# Changes to a minibinder against a Desulfobulbus SH3 domain-containing protein

The target is an SH3 domain-containing protein from Desulfobulbus.

Target sequence: MMRYLLVVCALLLQQVQSEAAQLVSIAGEGVNMRVAPGTDQPILWKLDKGFPLQVISTRGSWLKVRDFEQSTGWVHRATTQQAPTVIVKVNEGLDQMINVREAPDLQAEIVATATYGTVFDVLGTQGSWVHVRHDQGVTGWVFKELLWGSTQKFKR

Starting binder: MSYKASGLITDKHIFIKVSKKRKNKDGDEEVLTLSAKLPRGDDASEQIMEAFKELKKELDEIDEEDDE

Every structure and binding outcome here is a prediction drawn from a modelled interface, not a measurement.

## Variant 1

Isoleucine 9 changes to threonine. In the binder's first strand, Ile9 rests against target Met97 and pairs its backbone with target Thr113. The variant is predicted to grip the target about as tightly as the parent, the starting design, which stays.

Threonine keeps both contacts and adds a hydrogen bond to Thr113. That bond may only offset the loss of nonpolar surface.

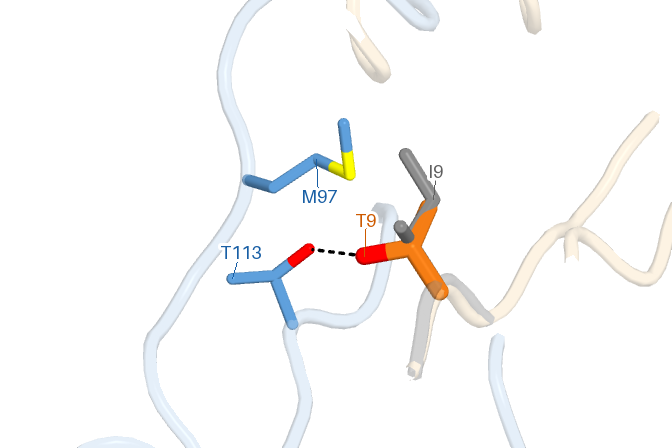
Isoleucine 9 to threonine, with the old side chain gray, the new one orange, and target Met97 and Thr113 blue. The close-ups each come from a single predicted structure, whose polar contacts are dashed; the text follows the consensus of the predictions, so the two can differ.

## Variant 2

Lysine 4 changes to phenylalanine, and phenylalanine 15 to leucine. Lys4 lies against target Trp45 and forms a salt bridge with Glu69; Phe15, in the second strand, meets target Gln136. The predicted binding outlook is negative, so the parent stays.

Phe4 reaches target Trp45, Phe68 and Gly117 but cannot form the salt bridge, while Leu15 still meets Gln136. Either the lost charge pair or the lost ring could be responsible.

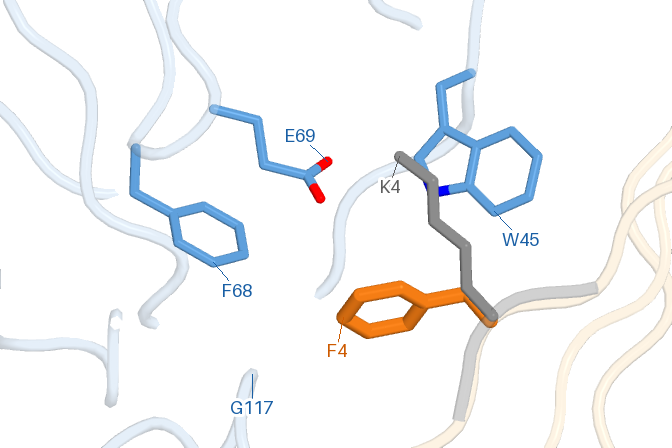
Lysine 4 to phenylalanine, with target Trp45, Phe68, Glu69 and Gly117.

## Variant 3

Glycine 7 changes to leucine. The backbone of Gly7 hydrogen-bonds to target Thr115 and Thr118. The predicted interaction weakens sharply, and the change is dropped.

The complex cannot be modelled reliably. Glycine probably lets the strands approach closely, leaving no room for a leucine side chain.

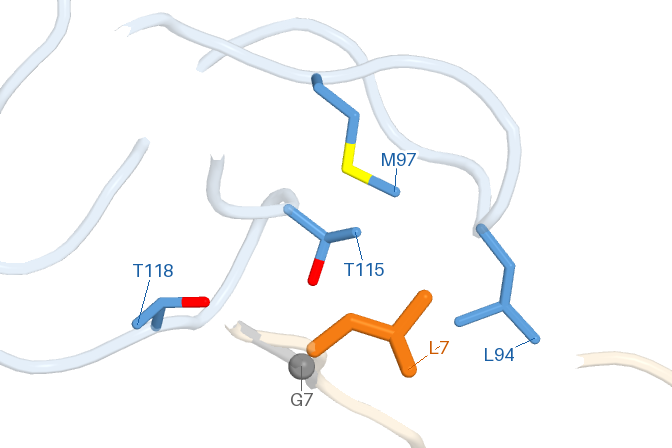
Glycine 7 to leucine, with target Leu94, Met97, Thr115 and Thr118.

## Variant 4

Serine 6 changes to tyrosine, and isoleucine 9 to histidine. Ser6 sits against target Gly117, and Ile9 against target Met97 and Thr113. The computed call on binding is unfavorable, and the parent stays.

The binder's placement is uncertain, so no new contacts can be trusted. Either ring might disturb the strand pairing.

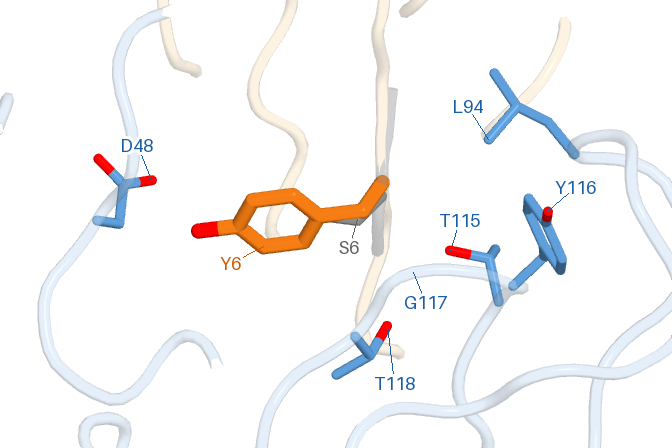
Serine 6 to tyrosine, with target residues including Tyr116, Gly117 and Thr118.

## Variant 5

Serine 6, which touches target Gly117, changes to asparagine. By prediction, this variant should bind more tightly than the parent, and it becomes the new parent.

Asn6 keeps Gly117 and also reaches target Thr118. A slightly longer polar side chain seems to cover more of this surface without crowding it.

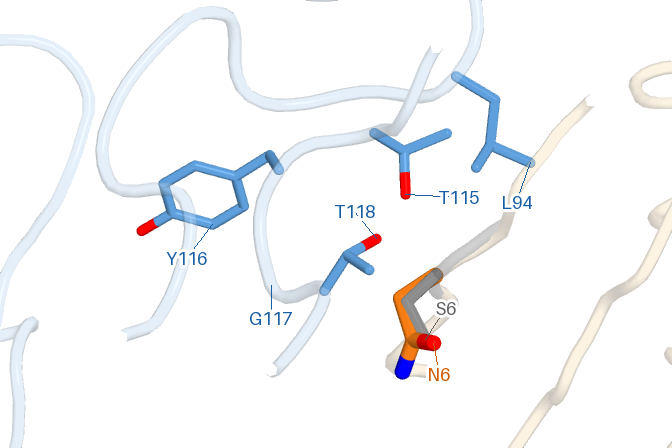
Serine 6 to asparagine, with target residues including Gly117 and Thr118.

## Variant 6

Isoleucine 9 changes to valine, and glutamate 29 to phenylalanine. Ile9 contacts target Met97 and Thr113; Glu29, in the third strand, only grazes target Ile43. The binder is expected to grip more tightly than the parent, and both changes carry forward.

Val9 keeps the same partners, and Phe29 still only grazes Ile43, so the contacts do not explain the gain. Both residues suit a β-strand, but neither can be credited alone.

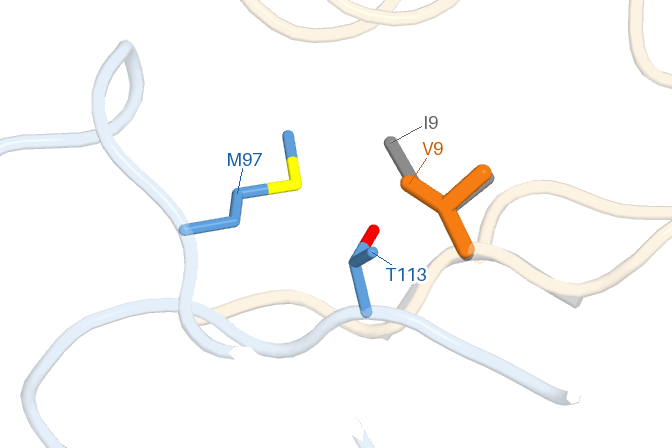
Isoleucine 9 to valine, with target Met97 and Thr113.

## Variant 7

Isoleucine 62 changes to leucine. It sits late in the binder's helix, with no lasting target contact. The predicted outlook is neutral, and the parent stays.

Leu62 is also clear of the target, which fits the result. Binder Ile48 picks up target Leu94, to no evident benefit.

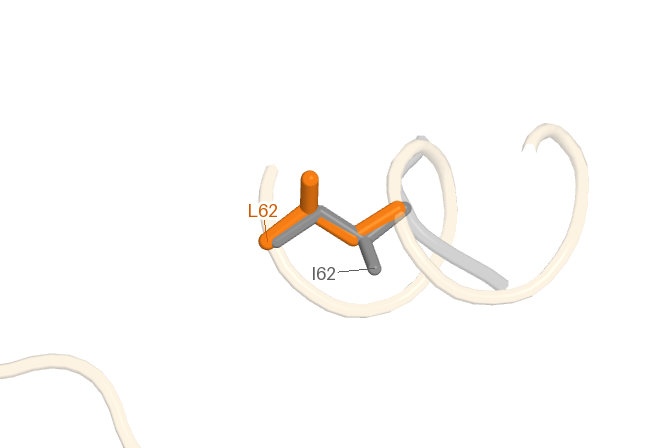
Isoleucine 62 to leucine, with no target residue close enough to draw.

## Variant 8

Leucine 8 changes to valine. From the first strand, Leu8 nestles against target Ala114, His134 and Val138. The modelled interaction weakens, so leucine stays.

Val8 retains only His134. The shorter side chain probably leaves this largely nonpolar pocket underfilled.

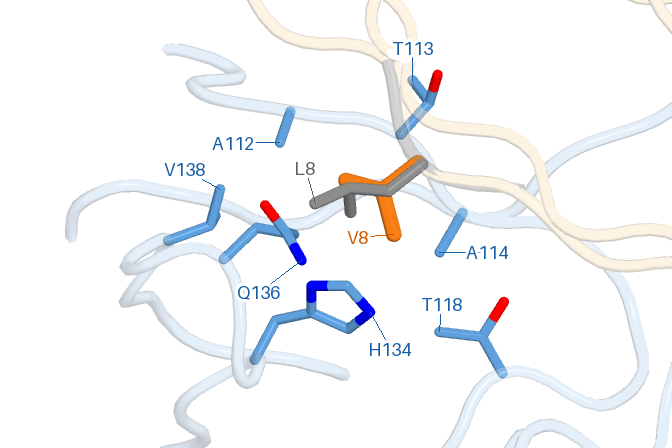
Leucine 8 to valine, with target residues including Ala114, His134 and Val138.

## Variant 9

Glutamate 46 changes to lysine, and isoleucine 62 to leucine. Neither helix residue touches the target consistently. The computed call is neutral, and neither change is kept.

The new side chains also stay off the interface, which may be why even a charge reversal makes little difference.

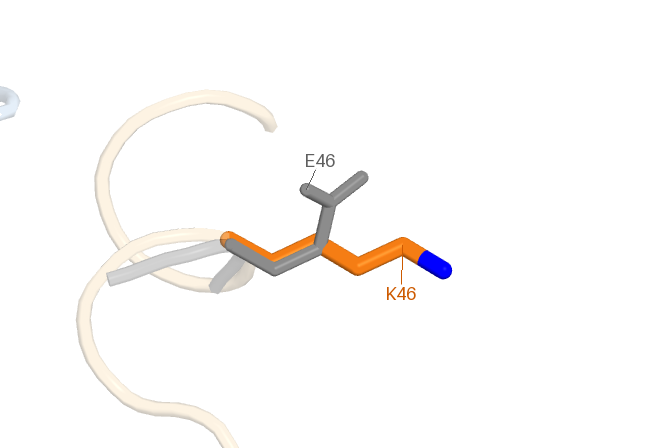
Glutamate 46 to lysine, with no target residue close enough to draw.

## Variant 10

Isoleucine 16 changes to glutamate, and serine 45 to proline. Ile16, in the second strand, brushes target Leu94; Ser45, in the helix, brushes target Met97. This variant is predicted to bind far less tightly than the parent and is set aside.

Glu16 still brushes Leu94, and Pro45 settles against Met97. The cost may lie in the binder's fold: a charge replaces a hydrophobic residue, and proline can disrupt a helix.

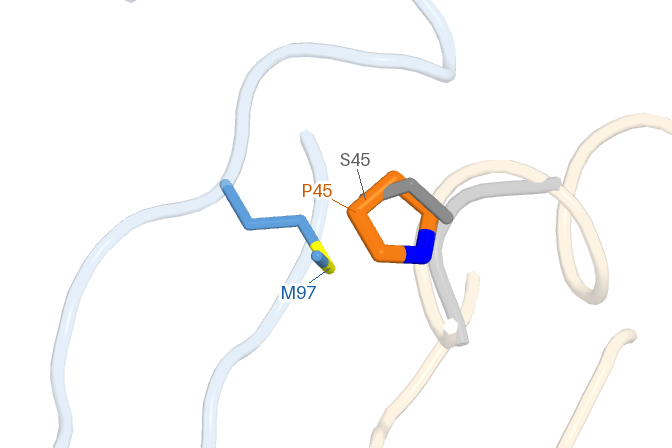
Serine 45 to proline, with target Met97.

## Variant 11

Lysine 4 changes to arginine, and leucine 8 to valine. Lys4 contacts target Trp45 and Glu69; Leu8 contacts target Ala114, His134 and Val138. The predicted grip is looser than the parent's, and the parent stays.

Arg4 keeps its partners and adds a salt bridge to target Asp67. Val8 again holds only His134, and binder Ser19 loses Trp45. Valine alone was already unfavorable, and the extra salt bridge apparently does not make up for it.

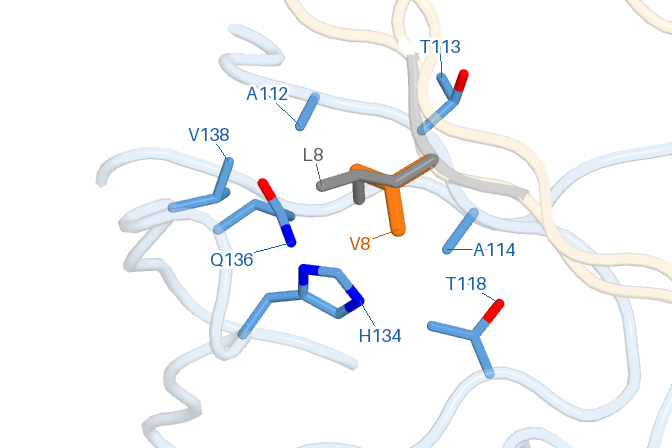
Leucine 8 to valine, with target residues including Ala114, His134 and Val138.

## Variant 12

Alanine 5 changes to tryptophan, and valine 31 to aspartate. Ala5 touches target Leu94. Val31, in the third strand, lies against target Trp45 and Lys46, with a backbone hydrogen bond to the latter. The predicted outlook is strongly negative, and both changes are dropped.

Trp5 meets target Thr115 instead of Leu94, Asp31 only skims its partners, and binder Ser19 loses Trp45. Excess bulk at position 5 and a charge beside the target's tryptophan could both contribute.

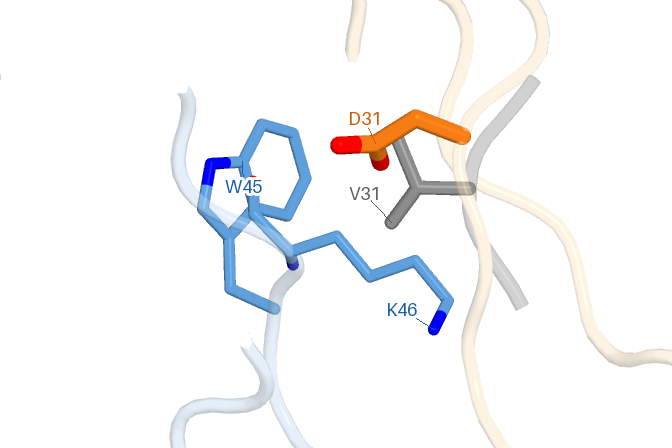
Valine 31 to aspartate, with target Trp45 and Lys46.

## Variant 13

Arginine 22 changes to phenylalanine, and glutamate 46 to lysine. Neither Arg22, in the second strand, nor Glu46, in the helix, has a persistent target contact. The predicted interaction strengthens, and this variant becomes the parent.

Neither new residue engages the target, so the contacts offer no explanation. Lys46 made little difference in variant 9, which hints at Phe22, but that change is never tested alone.

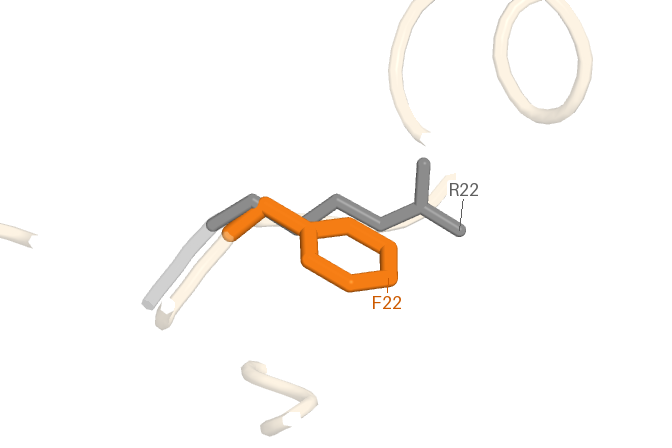
Arginine 22 to phenylalanine, with no target residue close enough to draw.

## Variant 14

Leucine 8 changes to tyrosine, and valine 31 to phenylalanine. In this parent, Leu8 touches target Ala114 and His134, and Val31 touches target Trp45 and Lys46. The computed call is strongly unfavorable, so the parent stays.

Tyr8 adds target Ala112, Phe120 and a hydrogen bond to the Val138 backbone. Phe31 spreads onto target Ile43 and Leu44 but loses the backbone bond to Lys46. Despite the wider contact, one or both rings may be too large for the strands to sit well.

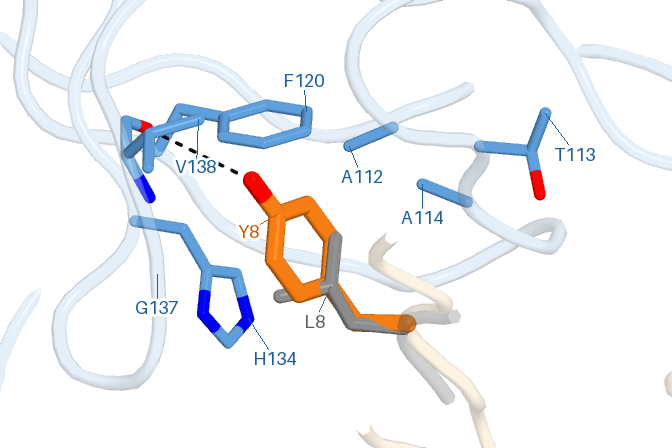
Leucine 8 to tyrosine, with target residues including Ala112, Ala114, Phe120, His134 and Val138.

## Variant 15

Alanine 5 changes to leucine, and phenylalanine 15 to leucine. They touch target Leu94 and Gln136, respectively. By prediction, this variant should bind much less tightly than the parent, and it is not kept.

Both leucines keep those partners. However, binder Leu8 gains target Ala112 and Phe120 while binder Ser19 loses target Trp45, suggesting a shifted fit. Crowding at position 5 or the missing ring at 15 could be the cause.

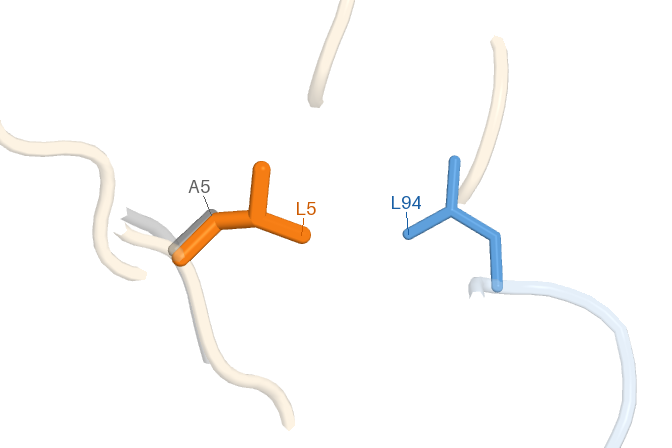
Alanine 5 to leucine, with target Leu94.

## Variant 16

Isoleucine 16 changes to asparagine, and valine 31 to alanine. Ile16 lightly touches target Leu94, and Val31 rests on target Trp45 and Lys46. The expected grip is far looser than the parent's, and the parent stays.

Asn16 leaves the target, and Ala31 keeps its neighbors but loses the backbone bond. Binder Ala5 loses Leu94, Ser19 loses Trp45, and Lys21 loses its hydrogen bond to target Leu44. Such scattered losses suggest that removing these branched hydrophobic side chains unsettles the binder's sheet.

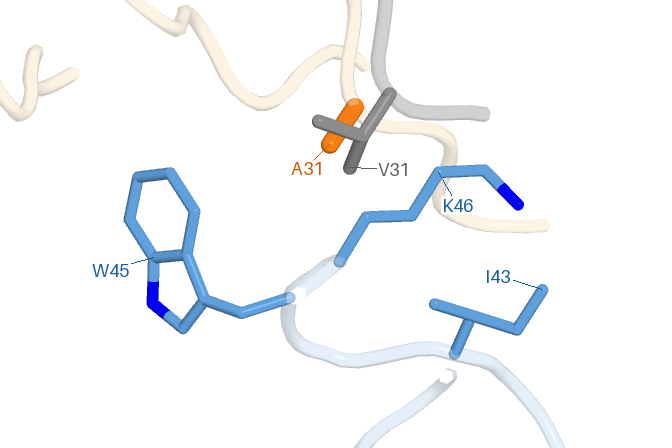
Valine 31 to alanine, with target Ile43, Trp45 and Lys46.

## Variant 17

Phenylalanine 15 changes to asparagine, and valine 31 to aspartate. Phe15 lies against target Gln136, and Val31 against target Trp45 and Lys46. The predicted outlook is strongly negative, and neither change is kept.

Both new residues keep those partners, and Asp31 hydrogen-bonds to the Lys46 backbone. Binder Lys37 gains a bond to Gln136, but binder Lys4 loses its salt bridge to target Glu69. The new polar bonds probably cannot replace the lost nonpolar surface.

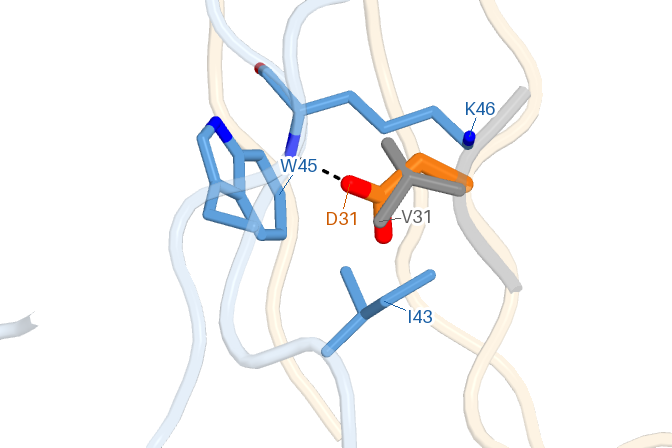
Valine 31 to aspartate, with target Ile43, Trp45 and Lys46.

## The final design

The best design is variant 13, carrying Asn6, Val9, Phe22, Phe29 and Lys46. It is predicted to bind far better than the starting binder, with a confidently modelled interface.

Final binder: MSYKANGLVTDKHIFIKVSKKFKNKDGDFEVLTLSAKLPRGDDASKQIMEAFKELKKELDEIDEEDDE

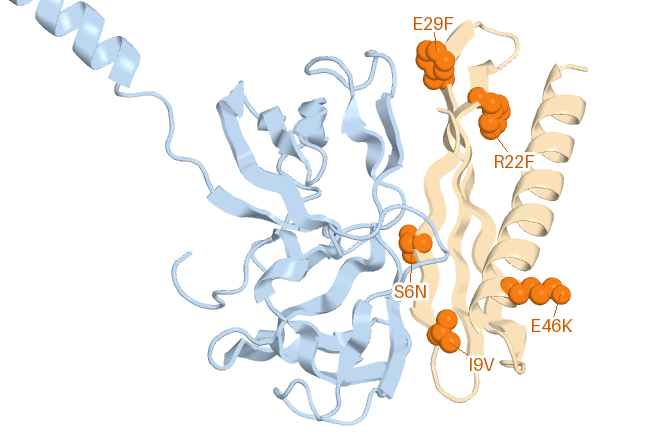
The final complex, with the target pale blue, the binder pale orange, and side chains that differ from the start as orange spheres.

## What the target wants

The predictions favor a closely fitted first strand, with binder Gly7 and Val9 pairing their backbones with target Thr115 and Thr113. Position 7 appears to need glycine, and position 9 accepts a β-branched residue beside target Met97. Asparagine suits position 6, against target Gly117 and Thr118. Leucine suits position 8, against target Ala114 and His134, where valine seems too short.

Around target Trp45, the favored design holds binder Lys4, Ser19, Lys21 and Val31. Binder Lys4 and Lys17 form salt bridges with target Glu69 and Asp48. Binder Ala5, Met49 and Phe52 cover target Leu94, while Ile48 meets target Met97 and Phe15 meets target Gln136.

On evidence from paired changes only, the predictions argue against bulk at binder position 5, tyrosine at 8, polar residues at 16, proline at 45, and replacing Phe15 or Val31. They favor snug side chains and intact backbone pairing over extra contacts.